Biochemist: The target is an AAA domain-containing protein from Actinomycetes, possibly just one domain of it. Its sequence is: MLIVLGGLPGTGKTTLARLLAARIGAVHLRVDTIEQAIVRSGLAQHPVGPVGYVVGYALAEEHLRQGLSVIAESVNPLSVTRDAWRATAVTASASSSTRPGGNRASRWARARQAF

The starting binder is an antibody Fv: VH: EVQLQESGPSLVKPSQTLSLTCSVTGDSVSSLLRSWIRKFPGNKLEYMGYIESDGDTNYHPSLKSRISITRDTSKNQYYLQLNSVTTEDTATYYCASGRGYVWGAGTTVTVSS VL: DIVLTQSPATLSVTPGDSVSLSCRASQSIVVQLHWYQQKSHESPRLLIKYALLLESGIPSRFSGSGSGTDFTLSINSVETEDFGMYFCQQALSDPVTFGGGTKLEIK

The predicted pose of the binder on its target:
Amino acid sequence: MLIVLGGLPGTGKTTLARLLAARIGAVHLRVDTIEQAIVRSGLAQHPVGPVGYVVGYALAEEHLRQGLSVIAESVNPLSVTRDAWRATAVTASASSSTRPGGNRASRWARARQAF
Amino acid sequence: EVQLQESGPSLVKPSQTLSLTCSVTGDSVSSLLRSWIRKFPGNKLEYMGYIESDGDTNYHPSLKSRISITRDTSKNQYYLQLNSVTTEDTATYYCASGRGYVWGAGTTVTVSS
Amino acid sequence: DIVLTQSPATLSVTPGDSVSLSCRASQSIVVQLHWYQQKSHESPRLLIKYALLLESGIPSRFSGSGSGTDFTLSINSVETEDFGMYFCQQALSDPVTFGGGTKLEIK
């Protein structure tokens, strides 16, 4: 299962993601962590463009194909970004759910989880 | 090593049903999204549709009224059925894993009277 | 449907040249673009996932770049085995669509 947590900074999503990951044994992927590592390494400067999301999508796909659950966390609230996470889960033949705020359930999003 | 192999007729008459089989080896047919893709004369690719591990299907809107994708997990196979074919359905048909991680060898189907 | 426009339609080069192939999407697909190669009498082969990531076993002379609507496949120092067709594919939304292809041929 892929669970996508999006939202603005300071909404408590990282704390919630850590608690949920521990409860269900999911892999917790933070786009901010990936981007910070890239910037701190000296390979790039902010804004790093799409590379943090590319790494996030690839790692999510790999873990989902192994049968692991993934919690993906990013600050980007755009619907196209949520669609990209869903497309990644579909490719891995995994179910997905997103934080409530979207009004349109895809046939690919099978479970909505209340936190 | 995952391998996919298409089988079926190379010639089909107009108005008939095209039926193709994809045999999957090295993986379970239900472990990954399985798709059918065709390449027309002139090198145009069309993603026809797919079947998910849970059995849900998705079809190209232009084919939705006449396409069916099914599978048999006991034979490790999945299938394409395309009804009411015309000469415009003449193409090379591929089965593929995921969106195109692994492709079958392809089978050329001619629709002609 | 999301339309992918590939350019040029044909690219004639000498081995050792470096080239860039363009794929442009009719709307943003973020990074949900994949590149395939098809040589004569072969099935397509995945080269690049998510616009940027080289598939295992693909030579490092291949690279991808771009996001949103504009994407590029680059081949540094073309080799004789690289001639053939190249297709981009968007996988963001159904129906999944392909570009019209670029033919890479010997000059």
């Amino acid at each position: 299962m892929l669970i996508v947590l999006g939202g603005l900074p300071g909404t408590g999503k990282t704390t919630l993601a850590r608690l949920l990951a521990a409860r269900i044994g999911a892999v917790h992927l933070r786009v901010d962590t990936i981007e910070q590592a890239i910037v701190r390494s000296g390979l790039a400067q902010h804004p790093v463009g799409p590379v943090g999301y590319v790494v996030g999508y690839a790692l999510a796909e790999e873990h989902l194909r192994q049968g692991l659950s993934v919690i993906a966390e990013s600050v980007n609230p755009l619907s196209v970004t949520r669609d990209a996470w869903r497309a990644t889960a579909v490719t891995a033949s995994a179910s997905s759910s997103t934080r409530p705020g979207g009004n349109r359930a895809s046939r690919w999003a099978r479970a909505r989880q209340a936190f | 090593e995952v391998q996919l192999q298409e089988s079926g007729p190379s010639l089909v008459k107009p108005s008939q049903t095209l039926s193709l089989t994809c045999s999957v080896t090295g993986d379970s047919v239900s472990s990954l999204l399985r798709s059918w893709i065709r390449k027309f004369p002139g090198n145009k690719l069309e993603y026809m549709g797919y079947i998910e591990s849970d059995g849900d299907t998705n079809y190209h809107p232009s084919l939705k009224s006449r396409i069916s994708i099914t599978r048999d997990t006991s034979k490790n196979q999945y299938y394409l059925q395309l009804n009411s074919v015309t000469t415009e359905d003449t193409a090379t048909y591929y089965c593929a894993s995921g969106r195109g991680y692994v492709w079958g060898a392809g089978t050329t189907v001619t629709v002609s009277s | 449907d999301i339309v992918l426009t590939q350019s040029p339609a044909t690219l004639s080069v000498t081995p050792g040249d470096s080239v860039s192939l363009s794929c442009r999407a009719s709307q943003s697909i973020v990074v949900q673009l994949h590149w395939y190669q098809q040589k004569s009498h072969e099935s397509p082969r995945l080269l690049i996932k998510y616009a940027l990531l080289l598939e295992s076993g693909i030579p490092s002379r291949f690279s991808g770049s771009g996001s949103g609507t504009d994407f590029t496949l680059s081949i540094n120092s073309v080799e004789t085995e690289d001639f053939g067709m190249y297709f981009c594919q968007q996988a963001l939304s159904d129906p999944v669509t392909f570009g019209g292809g670029t033919k890479l041929e010997i000059k």

Where does it sit?

Structural biologist: On a mostly helical surface spanning Pro50 to Arg65 and Val80 to Ala92, plus the loop residue Ser93. All structures here are models, and every binding outcome is predicted from them, not measured. H: and L: mark the antibody's heavy and light chains, each numbered sequentially; unprefixed residues are the target's.

Biochemist: What does the swap H:L33D do?

Structural biologist: H:Leu33, in CDR-H1, rests against Val90, and its backbone hydrogen-bonds to Ser93. The candidate is strongly disfavored by the calculation and has no reliable placement. A charge is probably costly beside the nonpolar valine.

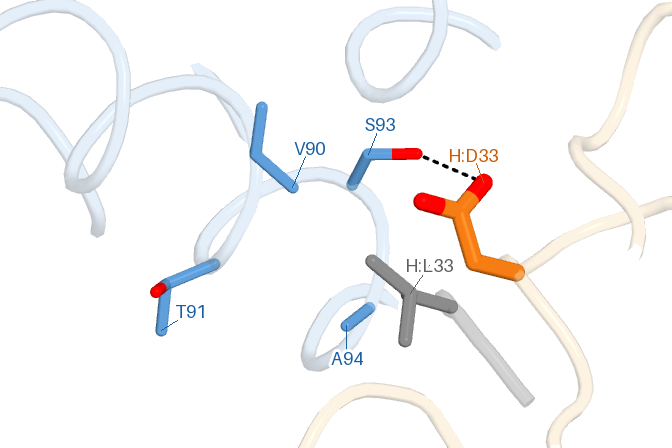
H:L33D near Val90 and Ser93, with the old side chain gray, the new one orange and target residues blue. In every panel, a dashed line is a polar contact in that particular model; the text goes by what most predictions agree on, which may be fewer bonds.

Biochemist: And H:L33T, replacing that same leucine against Val90?

Structural biologist: The calculation favors it, making it the running best. Threonine keeps the Val90 contact and hydrogen-bonds to its backbone, plausibly because it is polar without being charged. The pose shifts, and H:Arg99 gains a salt bridge to Glu61.

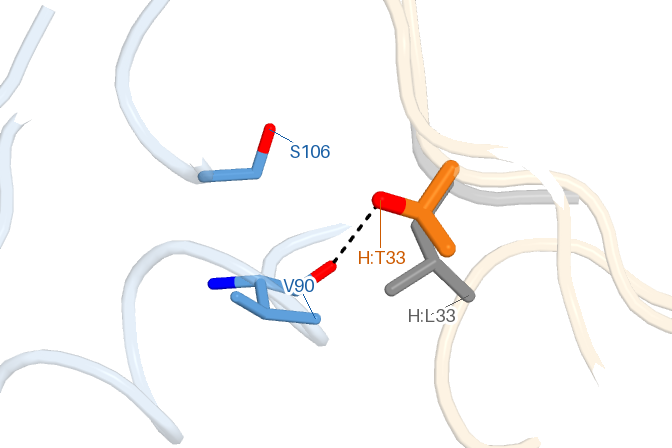
H:L33T near Val90 and Ser106, with the old binder overlaid on the new pose.

Biochemist: What about L:L92F?

Structural biologist: L:Leu92, in CDR-L3, lies against Asp83 and Ala84. This swap is heavily disfavored, leaving the binding mode uncertain. A rigid ring may not fit so close to the helix.

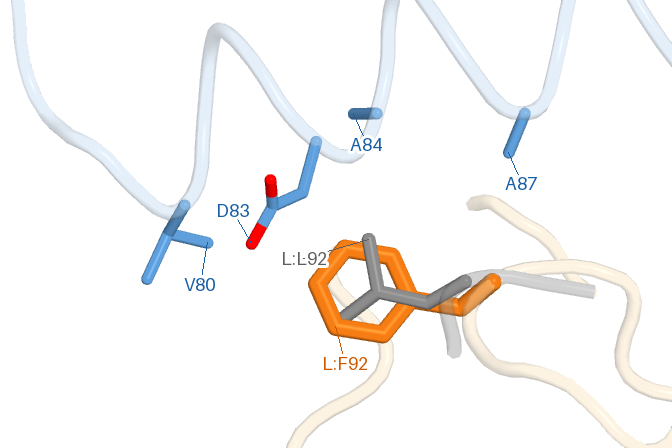
L:L92F beside Asp83 and Ala84.

Biochemist: How does H:Y50G + H:Y101K fare?

Structural biologist: H:Tyr50 in CDR-H2 touches Val90; H:Tyr101 in CDR-H3 touches Arg65 and Ala92. The calculation strongly disfavors the pair and finds no convincing complex. Glycine removes a contact surface and lysine puts positive charge near Arg65; either could be responsible.

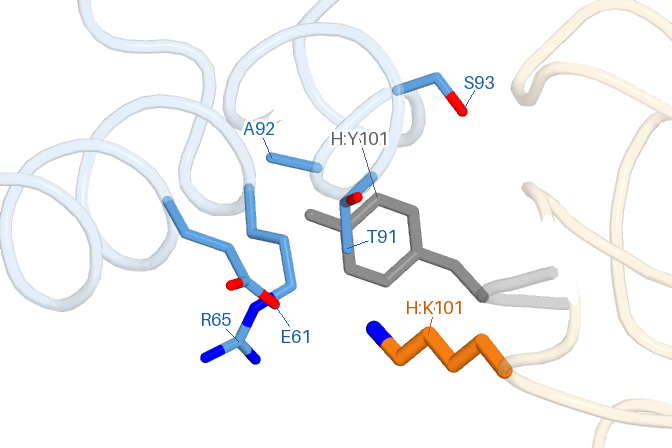
H:Y101K near Glu61, Arg65 and Ala92.

Biochemist: And L:V31A?

Structural biologist: L:Val31, in CDR-L1, nestles against Pro50, Val54 and Tyr57. Alanine is sharply disfavored, with no dependable pose. This particular design may rely on the valine's hydrophobic contact.

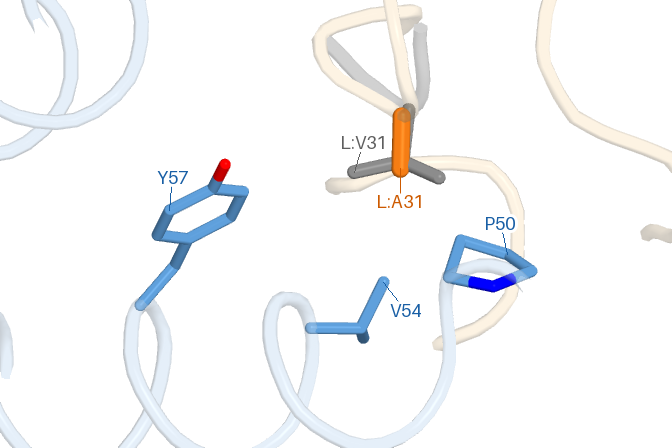
L:V31A by Pro50, Val54 and Tyr57.

Biochemist: What happens with L:L52V?

Structural biologist: L:Leu52, in CDR-L2, meets Val54. The candidate is disfavored by a wide margin, and its docking is unresolved. Valine is also nonpolar but perhaps too short to reach.

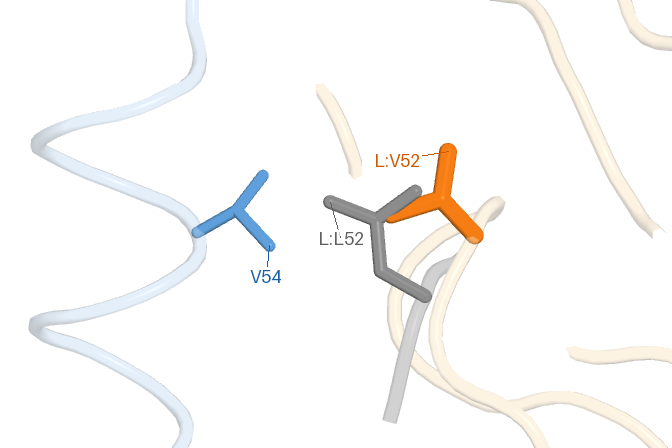
L:L52V next to Val54.

Biochemist: What about L:L92Y?

Structural biologist: It replaces the leucine against Asp83 and Ala84. The calculation strongly disfavors it, offering no trustworthy arrangement. As with phenylalanine, the ring's shape may be the obstacle.

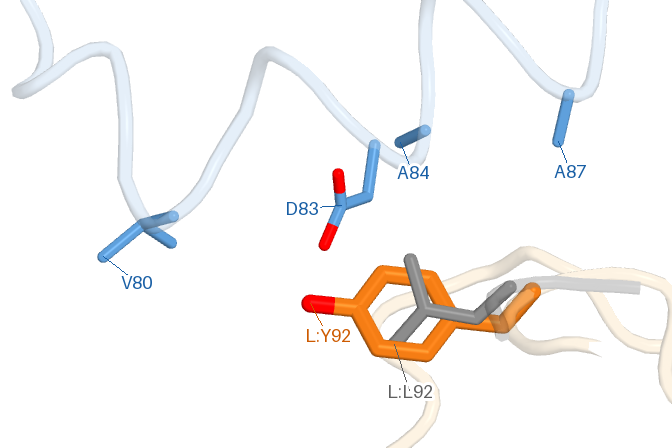
L:L92Y beside Asp83 and Ala84.

Biochemist: And L:L92N, at that same contact?

Structural biologist: Heavily disfavored, again without a settled pose. Asparagine is near leucine in size but polar, so the three swaps together suggest this spot needs both leucine's shape and its hydrophobicity.

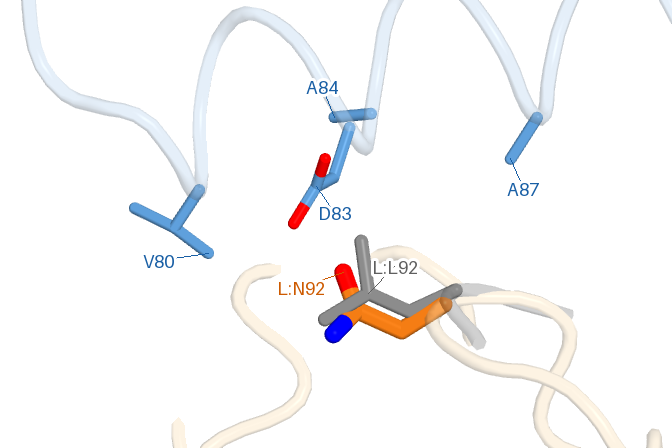
L:L92N near Asp83 and Ala84, overlaid on the earlier design's pose.

Biochemist: How about H:G26Q + H:L32M?

Structural biologist: Both are in CDR-H1, where H:Gly26 has no consistent target contact and H:Leu32 touches Ser93. The pair is strongly disfavored and cannot be placed reliably. Losing glycine might strain the loop, or methionine might fit poorly; the effects can't be separated.

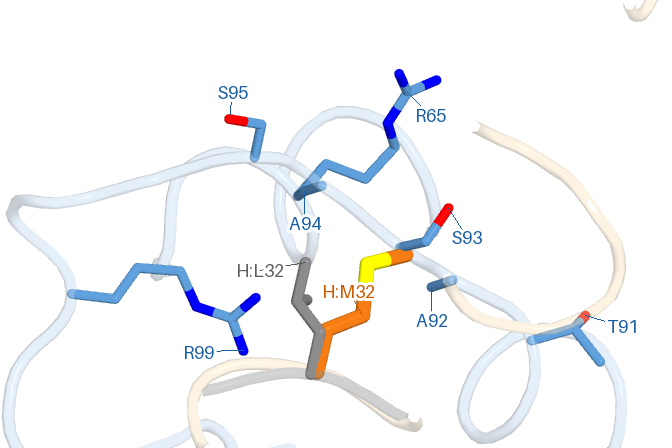
H:L32M near Arg65 and Ser93, overlaid on the earlier design's pose.

Biochemist: What does H:E52L do?

Structural biologist: H:Glu52, in CDR-H2, only grazes Arg86 and Val90. Leucine is favored by the calculation and joins H:Thr33 in the running best. It merely brushes Val90 and Ser93, but the pose shifts. H:Thr33 gains hydrogen bonds to Ser93 and the Thr91 backbone, H:Ser53 gains one to Ser93, and H:Arg99 loses its salt bridge. Removing a charge may let these loops settle against the helix end.

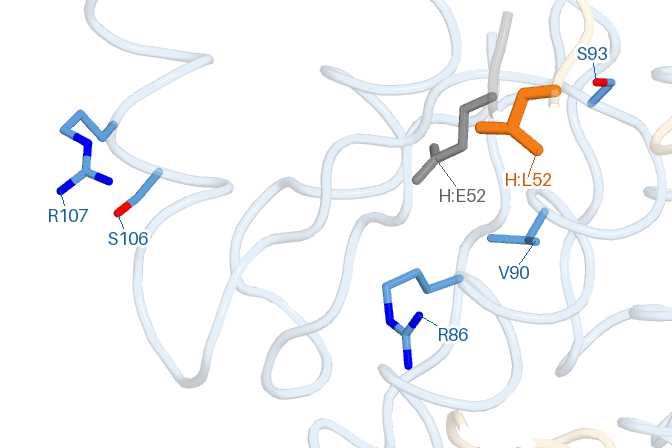
H:E52L near Arg86, Val90 and Ser93.

Biochemist: What about L:V31A on this background?

Structural biologist: The valine still contacts Pro50, Val54 and Tyr57. This time the calculation is essentially indifferent, and the running best keeps valine. Alanine just skims Val54, L:Leu92 gains Val80, and H:Thr33 loses its bond to the Thr91 backbone. Perhaps the repositioned heavy chain makes the light chain's patch less critical.

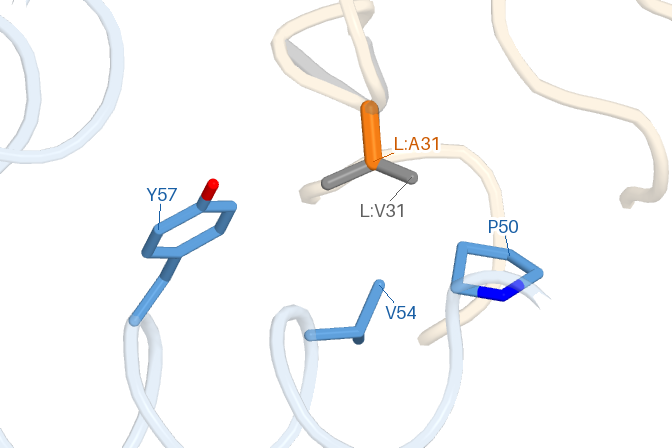
L:V31A with Pro50, Val54 and Tyr57.

Biochemist: And H:R99L?

Structural biologist: H:Arg99, in CDR-H3, touches Val90 and hydrogen-bonds to Thr91 and the Ala87 backbone. The calculation strongly disfavors leucine and yields no credible pose. Its side chain can make neither bond, which likely matters.

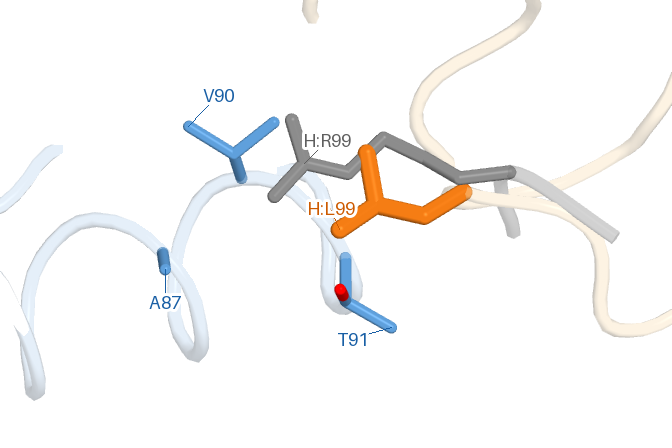
H:R99L near Ala87, Val90 and Thr91.

Biochemist: What about H:R99S + L:Y50R?

Structural biologist: Along with that arginine, this replaces L:Tyr50 in CDR-L2, which covers Val54, Tyr57 and Ala58 and hydrogen-bonds to Glu61. The candidate is greatly disfavored, its orientation undetermined. Serine probably lacks arginine's reach, and the light-chain swap brings charge to a largely nonpolar patch; neither is isolated.

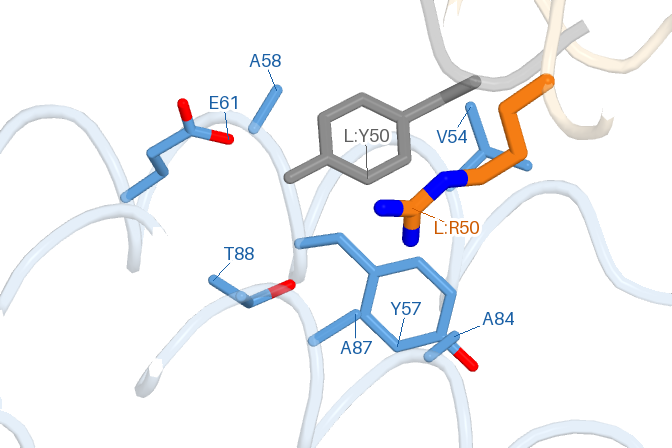
L:Y50R among Val54, Tyr57, Ala58 and Glu61.

Biochemist: And H:R99S + H:Y101F?

Structural biologist: H:Arg99 bonds to Ala87 and Thr91, while H:Tyr101 now touches Thr91 and hydrogen-bonds to Glu61. The calculation heavily disfavors the pair, and no clear complex emerges. Phenylalanine lacks the hydroxyl for Glu61, though losing the arginine might alone suffice.

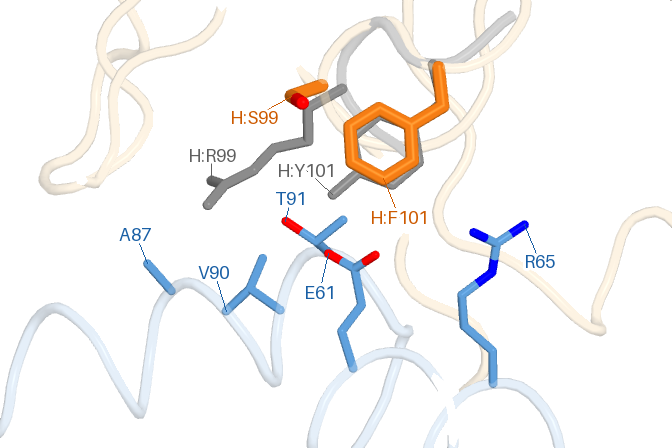
H:R99S + H:Y101F near Glu61, Ala87 and Thr91, overlaid on the earlier design's pose.

Biochemist: What does H:T33L do?

Structural biologist: H:Thr33 touches Thr91 and hydrogen-bonds to Ser93 and the backbone at Val90, Thr91 and Ser93. Restoring leucine is favored, giving a new running best that retains H:Leu52. Leucine lies against Thr91 with a backbone-to-backbone hydrogen bond, while a few contacts elsewhere disappear. The contacts don't explain the gain, but the preference here apparently depends on position 52 of the heavy chain.

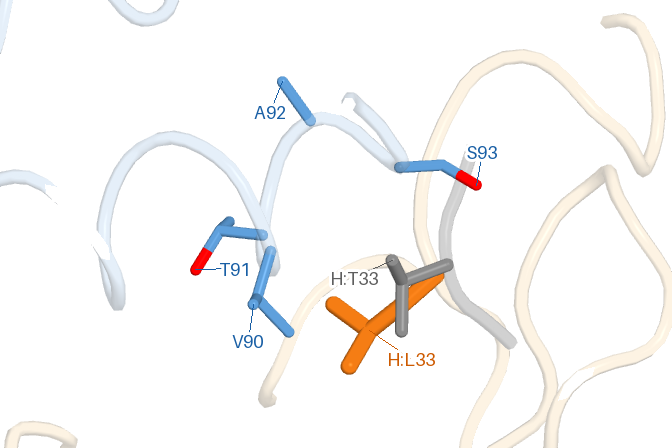
H:T33L beside Val90, Thr91 and Ser93.

Biochemist: How about H:L32V?

Structural biologist: H:Leu32 now leans on Arg65. The calculation strongly disfavors valine, which only grazes Ser93. H:Leu33 trades its Thr91 contacts for a backbone bond to Ser93, and H:Ser53 loses one there. Valine may be too short to brace the loop against Arg65.

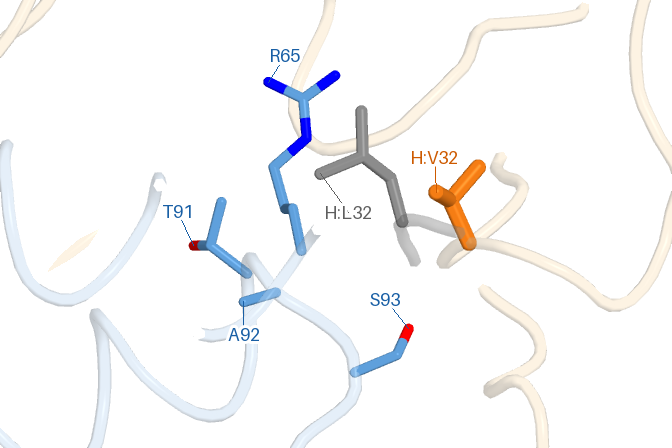
H:L32V near Arg65, Thr91 and Ser93.

Biochemist: And H:L32I + L:V30D?

Structural biologist: H:Leu32 touches Arg65, and L:Val30, in CDR-L1, touches Val80. The pair is favored by the calculation and becomes the running best. Isoleucine keeps Arg65 and adds Thr91. Aspartate hydrogen-bonds to Tyr57 and contacts Ala84, while L:Leu92 picks up Val80. Isoleucine's reach and a carboxylate partner for the tyrosine hydroxyl could both help, but neither swap appears alone.

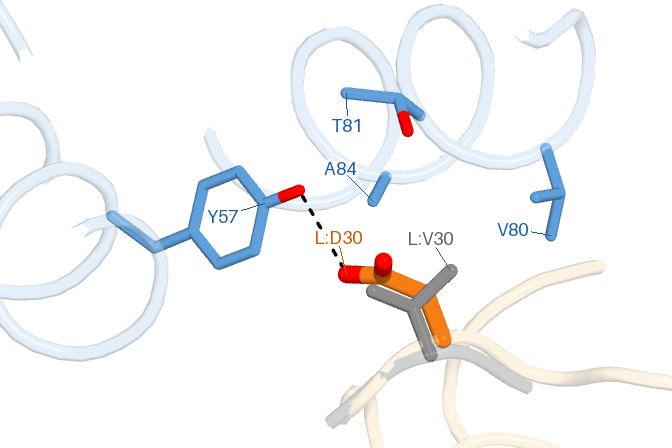
L:V30D among Tyr57, Val80 and Ala84.

Biochemist: Which design is best overall?

Structural biologist: That one, with H:L32I + H:E52L + L:V30D relative to the start. The calculation favors it strongly over the starting antibody and is confident in its interface. Its sequence is: VH: EVQLQESGPSLVKPSQTLSLTCSVTGDSVSSILRSWIRKFPGNKLEYMGYILSDGDTNYHPSLKSRISITRDTSKNQYYLQLNSVTTEDTATYYCASGRGYVWGAGTTVTVSS VL: DIVLTQSPATLSVTPGDSVSLSCRASQSIDVQLHWYQQKSHESPRLLIKYALLLESGIPSRFSGSGSGTDFTLSINSVETEDFGMYFCQQALSDPVTFGGGTKLEIK

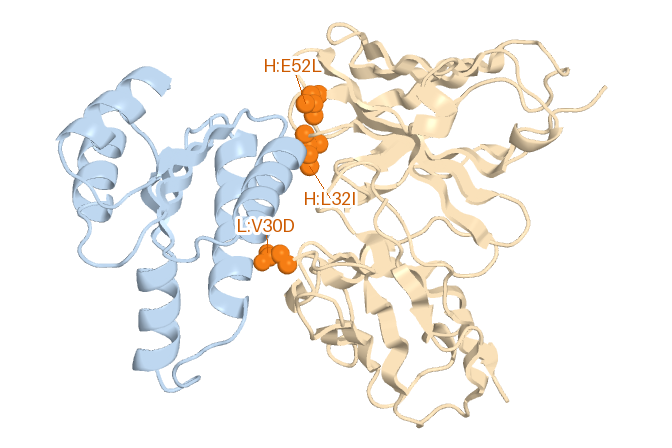
The whole final complex, with the target pale blue, the binder pale orange and side chains differing from the start as orange spheres.

Biochemist: So what does this target want from a binder?

Structural biologist: The predictions favor nonpolar cover for the patch around Pro50, Val54 and Tyr57, supplied by L:Val31, L:Leu52 and L:Tyr50, and a leucine, L:Leu92, against Asp83 and Ala84. In the best model, polar partners surround these: L:Asp30 for Tyr57, and L:Lys49, L:Tyr50 and H:Tyr101 for Glu61.

At the helix end, they favor the long hydrogen-bond donor H:Arg99 for Ala87 and Thr91, an uncharged residue at H:33, and leucine over glutamate at H:52. Leucine or isoleucine at H:32 reaches Arg65.

They argue against aspartate at H:33, rings or asparagine at L:92, valine at H:32 or L:52, and replacing H:Arg99. The tyrosines at H:50, H:101 and L:50 look worth keeping, though they change only in paired swaps. Preferences at H:33 and L:31 vary with the background, so a swap deserves another look whenever the pose moves.